# Mutations in a minibinder against NusB

The target was the transcription antitermination protein NusB from Burkholderiales.

Target sequence: MGQKVGISARHLAREFVVKGLYSWLISNETQDSADIDAHMREQENFDFADLDLYKNSLYGIIRDASMLREHFAPFISRSYSELSPIEHSIMLLGTYELINSLDVPKRVVLNEAIELAKDFGGTDGFKFINGALDKLAEKIRIHE

Starting binder: DDADDDIEKAFFRLADRVKRLLDDADNNDDDDSDEIIDLLYEARFEIKIFLDIILPPGSELYKIALYLYRRLERALRRRRRR

Predicted structure:
Amino acid sequence: MGQKVGISARHLAREFVVKGLYSWLISNETQDSADIDAHMREQENFDFADLDLYKNSLYGIIRDASMLREHFAPFISRSYSELSPIEHSIMLLGTYELINSLDVPKRVVLNEAIELAKDFGGTDGFKFINGALDKLAEKIRIHE
Amino acid sequence: DDADDDIEKAFFRLADRVKRLLDDADNNDDDDSDEIIDLLYEARFEIKIFLDIILPPGSELYKIALYLYRRLERALRRRRRR
């Protein structure tokens, strides 16, 4: 069966979301999400990404960024404006998934955020991301 | 326009941080390896986003980004051999 890309397709989608959010953040949040989306779709290997996960996450996060920040802000020791754009992007995506992707277990959301941090920064560079998302998950996924 | 100006300013801030990071890495070669390694990986990823997504290939900023990327790769290889 030709679905060997299925598992990597969702991780690849999350990678594109993080890259799109990075671009959005460094533009001081002035880039239009449709323009970001069009650019991401032109990138090498985009066709292997899970399109629905990518689309829903990119547009949903940009639309709801203020609400997402309010959810995770109590669990980080800095203001979210002091986060690097990479850290900020991963926190936004992780928070979005915890709130909106209830079919994804919280431990999977956390593991994916850790894998994104490893892909983009280093083995242990974003340990606070795991701690913050774990505390947030306990708050909003209380029955899990 | 304003988005392009903001992106260019963000790139120059990143480039300055990367140059300082590389200087610090050279000066503190022996003992801050985990923190410095993490900072080098993060810088490499950010520069890679500019190379792959943000900067037109062949532009002046692209050439600067590529130079910094190669410097970051070298610094990481040096530390991983330890």

Every structure and binding outcome described here came from computation, not experiment.

Mutant 1. I53L lowered computed binding relative to the starting design, the first incumbent (the best design so far). In the binder's second helix, Ile53 had packed against target Lys19, Met40 and Gln43, while its backbone hydrogen-bonded to His39. Leucine kept only the Met40 and Gln43 contacts. The two side chains are isomers, so the position of the branch probably mattered.

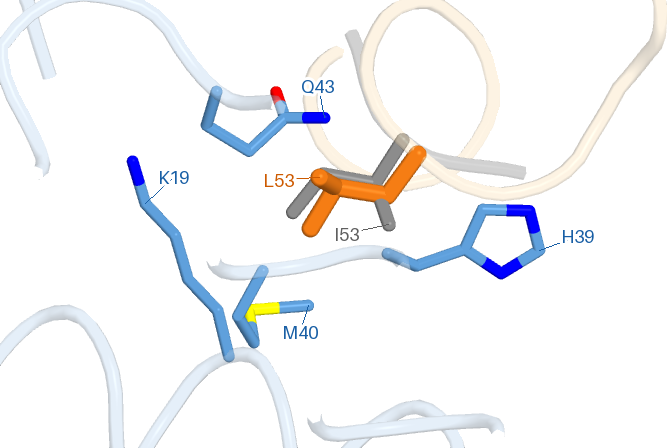
I53L near target Lys19, His39, Met40 and Gln43, with the old side chain gray, the new one orange and target residues blue. Dashes in these pictures mark polar contacts in a single prediction; the description keeps to bonds found in a majority of the models.

Mutant 2. D6N + D52E raised predicted affinity and became the incumbent. In the first helix, Asn6 preserved the aspartate's packing on target Ser27 and Asn28 and added a hydrogen bond to the Ser27 backbone, which an amide can donate and a carboxylate cannot. Binder Asp52 had only grazed target Gln43; the longer Glu52 formed a salt bridge with Lys19 and bonded to Gln43 through its backbone. Binder Glu42 also gained a backbone-to-backbone hydrogen bond with target Phe120. Either mutation could have supplied the benefit.

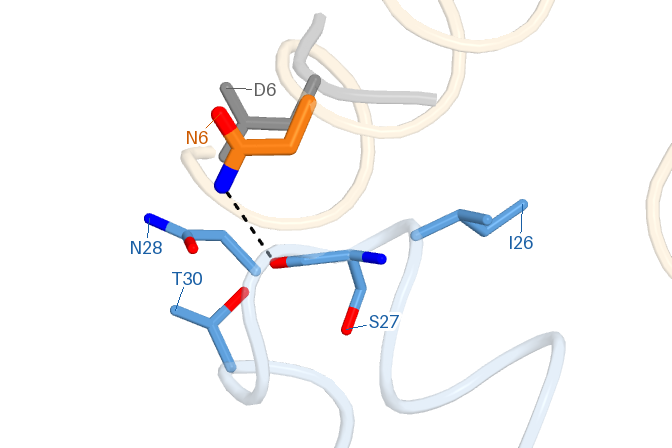
D6N beside target Ile26, Ser27, Asn28 and Thr30.

Mutant 3. With A3H + D38H, the modelled interaction got weaker. Binder His3 still touched target Gln31 but lost the alanine's packing and backbone hydrogen bond with Thr30. Binder Asp38 had hydrogen-bonded to target Thr123 and Asp124, whereas His38 bonded to the Gly121 backbone and lay against Gly125 and Phe126. The bond between binder Glu42 and target Phe120 also disappeared. The new contacts apparently did not repay the losses.

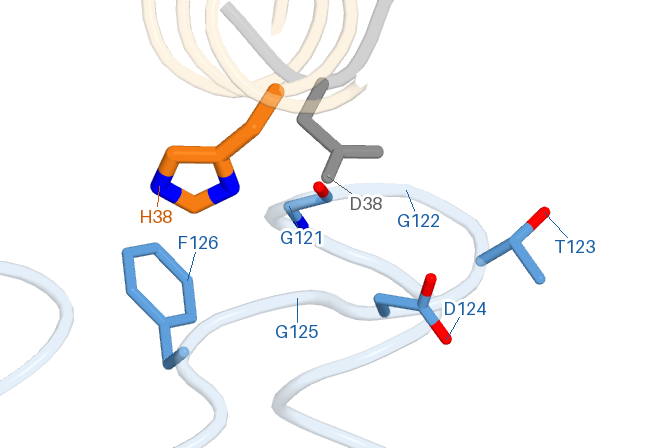
D38H alongside the target stretch from Gly121 to Phe126.

Mutant 4. I54Q was predicted to diminish binding. Binder Ile54, in the second helix, had packed on target Tyr22 and Ser23, and glutamine exchanged this for a hydrogen bond to Ser23. Farther away, binder Tyr41 lost its packing on target Gly121 and Gly122. The site seemed to value nonpolar surface above an added polar bond.

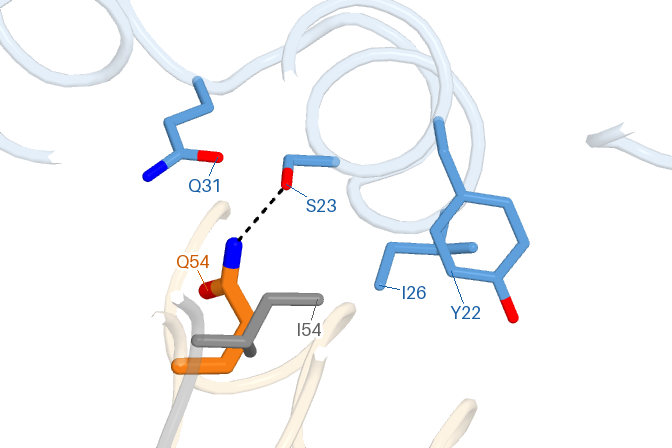
I54Q with target Tyr22, Ser23, Ile26 and Gln31.

Mutant 5. Computed binding went down with A3G + Y41F. Binder Phe41 lay on target Gly121 and Gly122 just as the tyrosine had. Binder Gly3, however, gave up the alanine's backbone hydrogen bond to target Thr30 and its packing on Thr30 and Gln31. Glycine also tends to loosen helices, making A3G the likelier cause, although it was not tested alone.

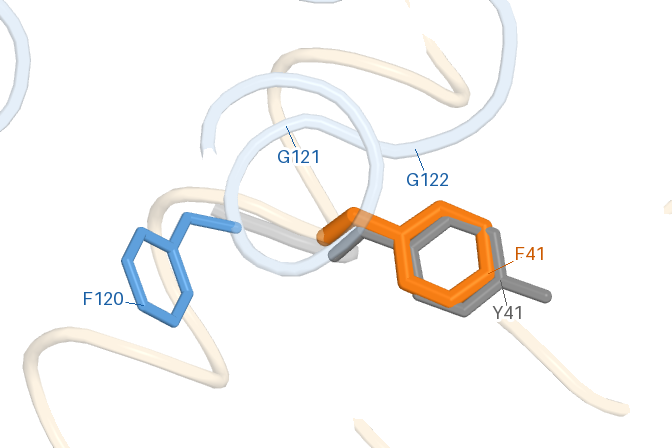
Y41F next to target Phe120, Gly121 and Gly122.

Mutant 6. A3V + E46N + I49Y was expected to be a far weaker binder. No reliable bound arrangement emerged, so the new contacts could not be read. In the incumbent, Ala3 had met target Thr30 and Gln31, Glu46 had hydrogen-bonded to target Tyr22 and touched Ile86, and Ile49 had packed on target Lys19 and Tyr22. Shortening one neighbor of Tyr22 while enlarging another may have spoiled the fit.

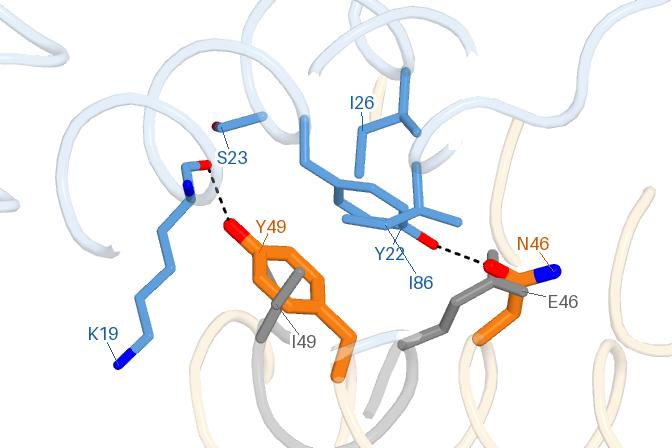
I49Y and E46N among target Lys19, Tyr22, Ser23, Ile26 and Ile86.

Mutant 7. Predicted affinity fell sharply with D38A + E46A + E52Q. Three carboxylates left the binder's second helix, taking with them the hydrogen bonds from Asp38 to target Thr123 and Asp124, the bond from Glu46 to target Tyr22, and the salt bridge from Glu52 to target Lys19. The replacements made only glancing contact, and binder Phe50 came away from Tyr22. The damage may have been cumulative.

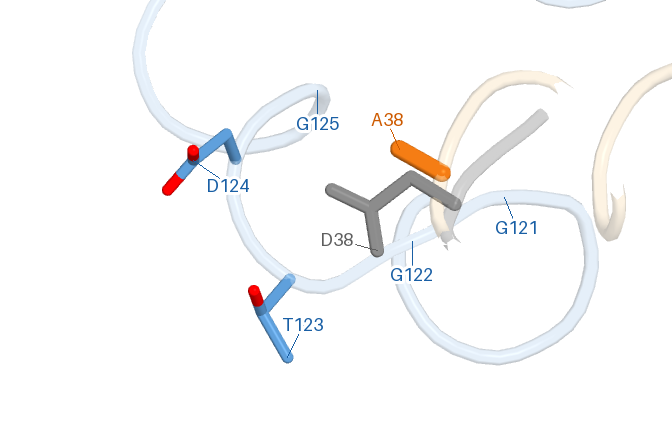
D38A beside the target segment from Gly121 to Gly125.

Mutant 8. A10D + E42Q made the modelled interaction much weaker, and the binder could not be placed with confidence. Its Ala10, in the first helix, had just brushed target Ile26, and its Glu42 had shared a backbone hydrogen bond with target Phe120. Putting a charge beside the nonpolar Ile26 could have been costly, but a contribution from E42Q could not be excluded.

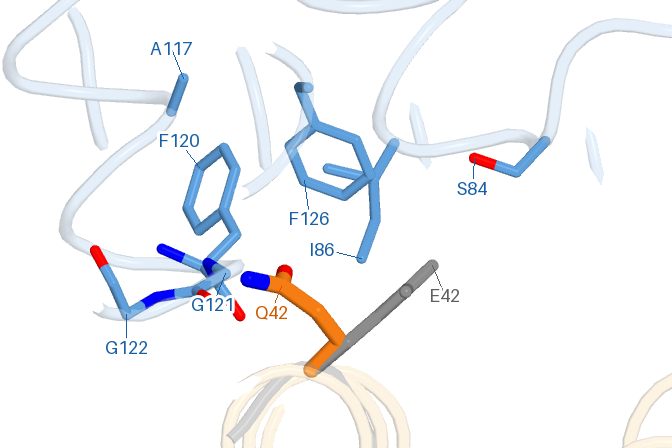
E42Q, with the mutant laid onto the incumbent's pose, near target Ser84, Ile86, Phe120, Gly121 and Phe126.

Mutant 9. F45E was predicted to boost binding and was carried forward. Binder Phe45 had packed on target Lys19, Ile86 and Phe120, of which glutamate retained only Phe120. Its neighbors adjusted: binder Glu42 lost its bond to Phe120 but packed on target Gly121, Ile49 reached Phe120, and Glu46 left Ile86. Binder Asp34 also no longer sat close to the like-charged target Asp124. Removing the ring may have let the helix settle better, since the glutamate's own contacts did not explain the gain.

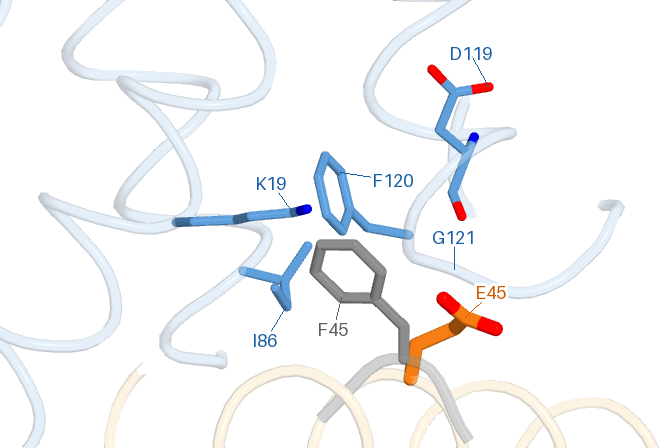
F45E amid target Lys19, Ile86, Asp119, Phe120 and Gly121.

Mutant 10. F50S left computed binding about the same, and the incumbent stayed. Binder Phe50 had rested on target Tyr22 and Ile26, while serine scarcely reached Tyr22. Elsewhere, binder Asp38 and Ile53 gained hydrogen bonds to target Asp124 and His39, respectively, and Glu52 lost its bond to target Gln43. The ring evidently added less than its packing suggested, or these shifts compensated.

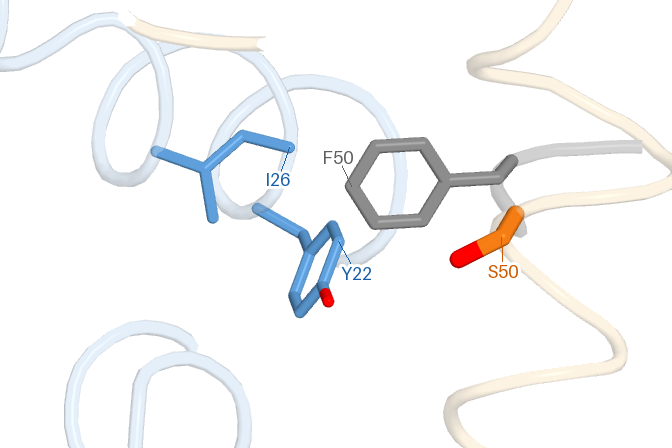
F50S facing target Tyr22 and Ile26.

Mutant 11. Computed binding went down steeply with N6Q + E52I. Binder Gln6 still packed on target Ser27 and Asn28 but, being one methylene longer, missed the hydrogen bond to the Ser27 backbone. Binder Ile52 could not pair with target Lys19 and hardly touched Gln43. Both polar gains of the second mutant's substituted residues were thus undone together, and their shares could not be separated.

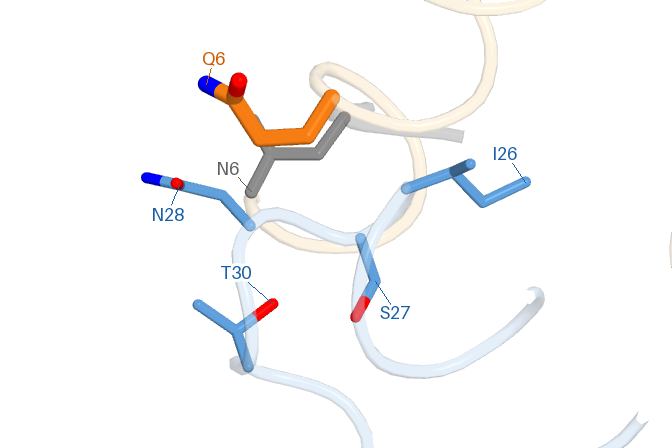
N6Q by target Ile26, Ser27, Asn28 and Thr30.

Mutant 12. Predicted affinity held roughly steady with Y41N + E52D, which was not kept. Binder Asn41 lost the tyrosine's packing on target Gly122 and only skimmed Gly121. Binder Asp52 kept the backbone hydrogen bond to target Gln43 but lacked the Lys19 salt bridge. Unless the mutations offset each other, neither the ring nor the bridge was essential.

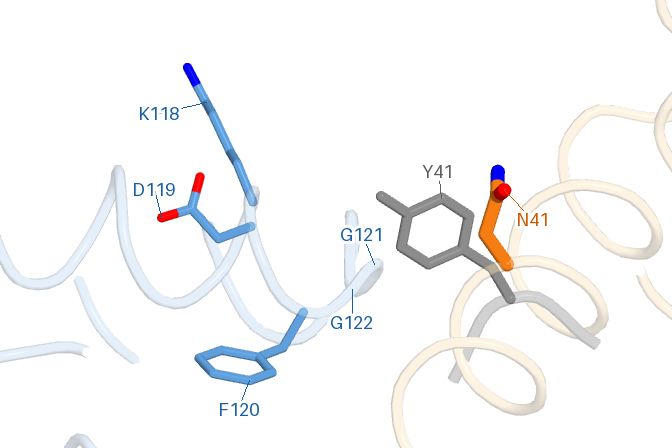
Y41N along the target stretch from Lys118 to Gly122.

Mutant 13. I54R was expected to be a much weaker binder. The binder's isoleucine had packed against target Tyr22, Ser23 and Ile26, whereas arginine made only faint contact with Ser23, Gln31 and His39. As with glutamine, a polar side chain failed to cover this largely nonpolar patch, and the added length and charge probably made matters worse.

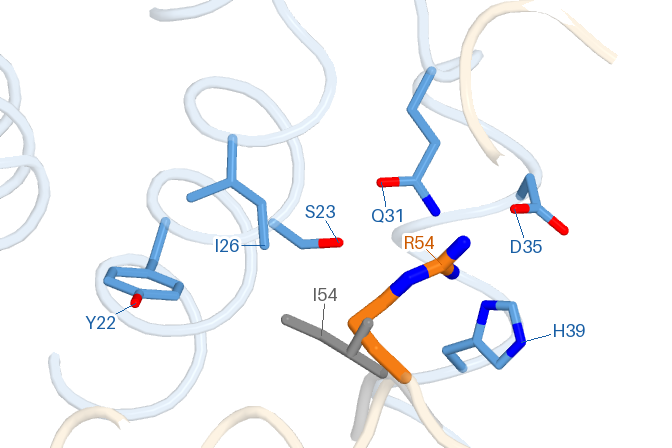
I54R surrounded by target Tyr22, Ser23, Ile26, Gln31, Asp35 and His39.

Mutant 14. The modelled interaction weakened with E46L + I54G. Binder Leu46 packed on target Tyr22 and Ile86 but could not make the glutamate's hydrogen bond to Tyr22. Gly54 had no lasting contact with the target, and binder Ile53 slipped off target Gln43. The result agreed with a need for nonpolar bulk at position 54, though the leucine's effect was not isolated.

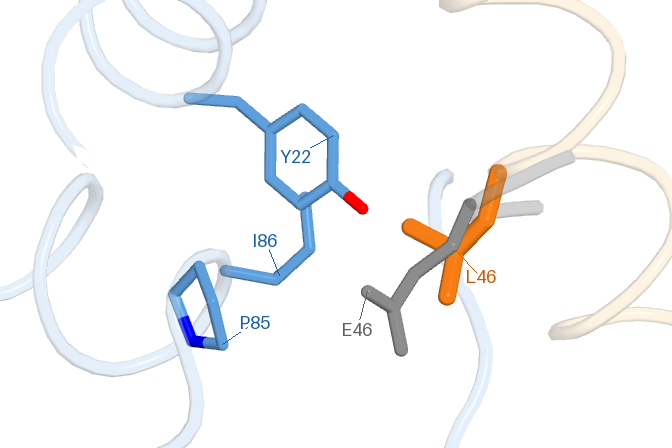
E46L close to target Tyr22, Pro85 and Ile86.

Mutant 15. F50W + E52H made little difference to predicted affinity, so the incumbent remained. Binder Trp50 preserved the packing on target Tyr22 and Ile26 and added a hydrogen bond to Tyr22. Binder His52 lost the salt bridge to target Lys19 and the backbone bond to Gln43. A gain may have cancelled a loss, or both positions may simply have been tolerant.

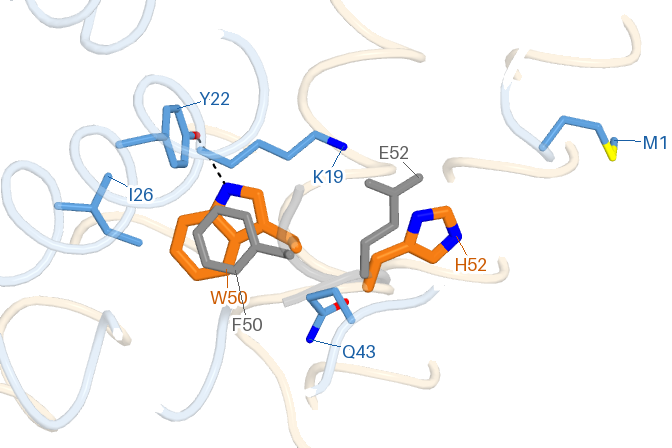
F50W and E52H with target Met1, Lys19, Tyr22, Ile26 and Gln43.

Mutant 16. With F50Y, computed binding was essentially unchanged, and the mutation was dropped. Binder Tyr50 packed on target Tyr22 and Ile26 as phenylalanine had, its hydroxyl finding no partner on the target, while binder Ile54 lost touch with Tyr22. Together with serine and tryptophan, this suggested that position 50 was permissive.

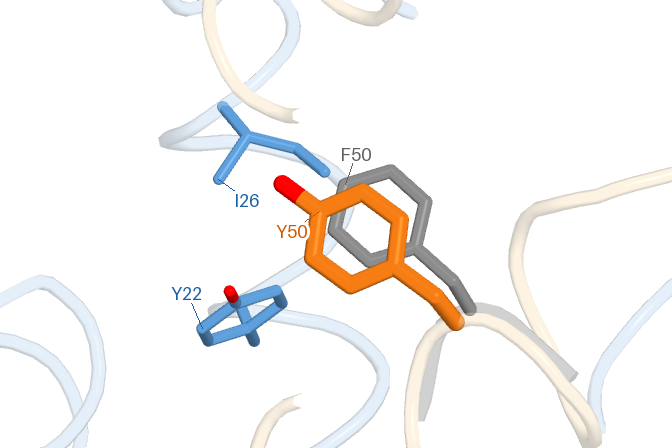
F50Y opposite target Tyr22 and Ile26.

Mutant 17. Predicted affinity rose with I7Q + D34S + E46R, which became the incumbent. In the first helix, Gln7 kept the isoleucine's packing on target Ile26 and Ser27 and added hydrogen bonds to Gln31 and to both the side chain and backbone of Ser23. Binder Arg46 gave up the glutamate's bond to target Tyr22 but packed on Tyr22 and Ile86 and bonded to the backbone of Phe120 and Gly121. Binder Tyr41 gained packing on target Asp119, while position 34 made no steady contact before or after. Glutamine and arginine both combine an aliphatic stem with a hydrogen-bonding tip, which plausibly suited these sites, but no single mutation could be credited.

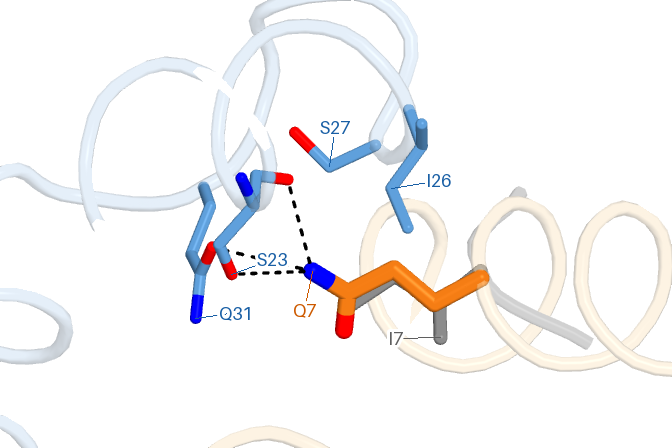
I7Q among target Ser23, Ile26, Ser27 and Gln31.

Mutant 18. A3T left the modelled interaction about as strong as before and was not adopted. Binder Thr3 retained the alanine's backbone bond to target Thr30 and its packing on Gln31, while adding packing on Ser27 and further hydrogen bonds to Thr30 and Gln31. Near the exposed end of a helix, such bonds may merely have replaced bonds to water.

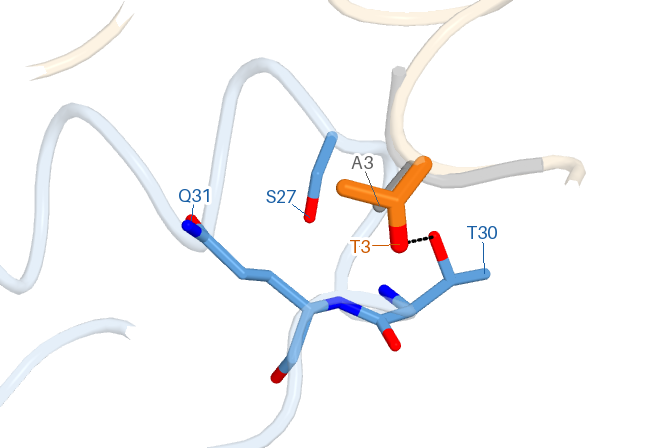
A3T beside target Ser27, Thr30 and Gln31.

The best design overall was mutant 17, which carried D6N + I7Q + D34S + F45E + E46R + D52E. It had a confidently modelled interface and was predicted to bind far more strongly than the starting design.

Final binder: DDADDNQEKAFFRLADRVKRLLDDADNNDDDDSSEIIDLLYEARERIKIFLEIILPPGSELYKIALYLYRRLERALRRRRRR

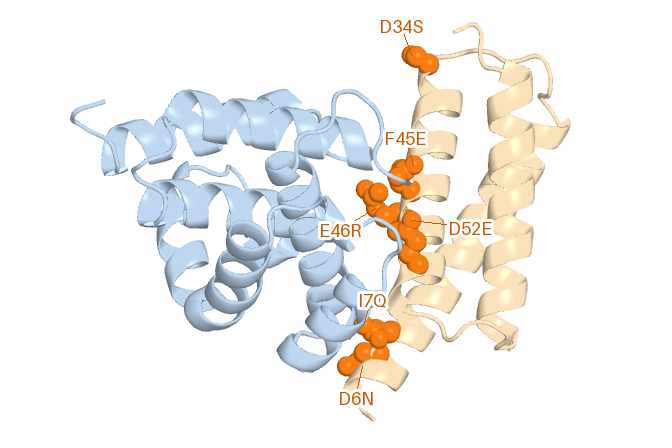
The whole final complex, with the target pale blue, the binder pale orange and the side chains that differ from the start as orange spheres.

Against this target, the predictions favored a nonpolar core bordered by hydrogen bonds. The clearest preferences were for isoleucine at binder position 54, on target Tyr22, Ser23 and Ile26, and at position 53, on target Lys19, Met40 and Gln43. Polar replacements at 54 and even leucine at 53 lowered computed binding. Binder Ile49 and Ala10 completed this core, and were replaced only in combinations that fared very badly.

At the border, the favored designs placed the amides of binder Asn6 and Gln7 against target Ser23, Ser27 and Gln31, and extended Arg46 to the backbone of target Phe120 and Gly121, although each arrived with other mutations. Glutamate was preferred to phenylalanine at binder position 45. Binder Glu52 paired with target Lys19, but that bridge appeared dispensable in some combinations. Position 50 accepted small or aromatic side chains, position 41 seemed not to need a ring, and position 3 did equally well with alanine or threonine. Besides disturbing the two key isoleucines, the changes to avoid, on the less certain evidence of combined mutations, were glycine at binder positions 3 or 54, a charge at position 10, and removing several polar contacts at once.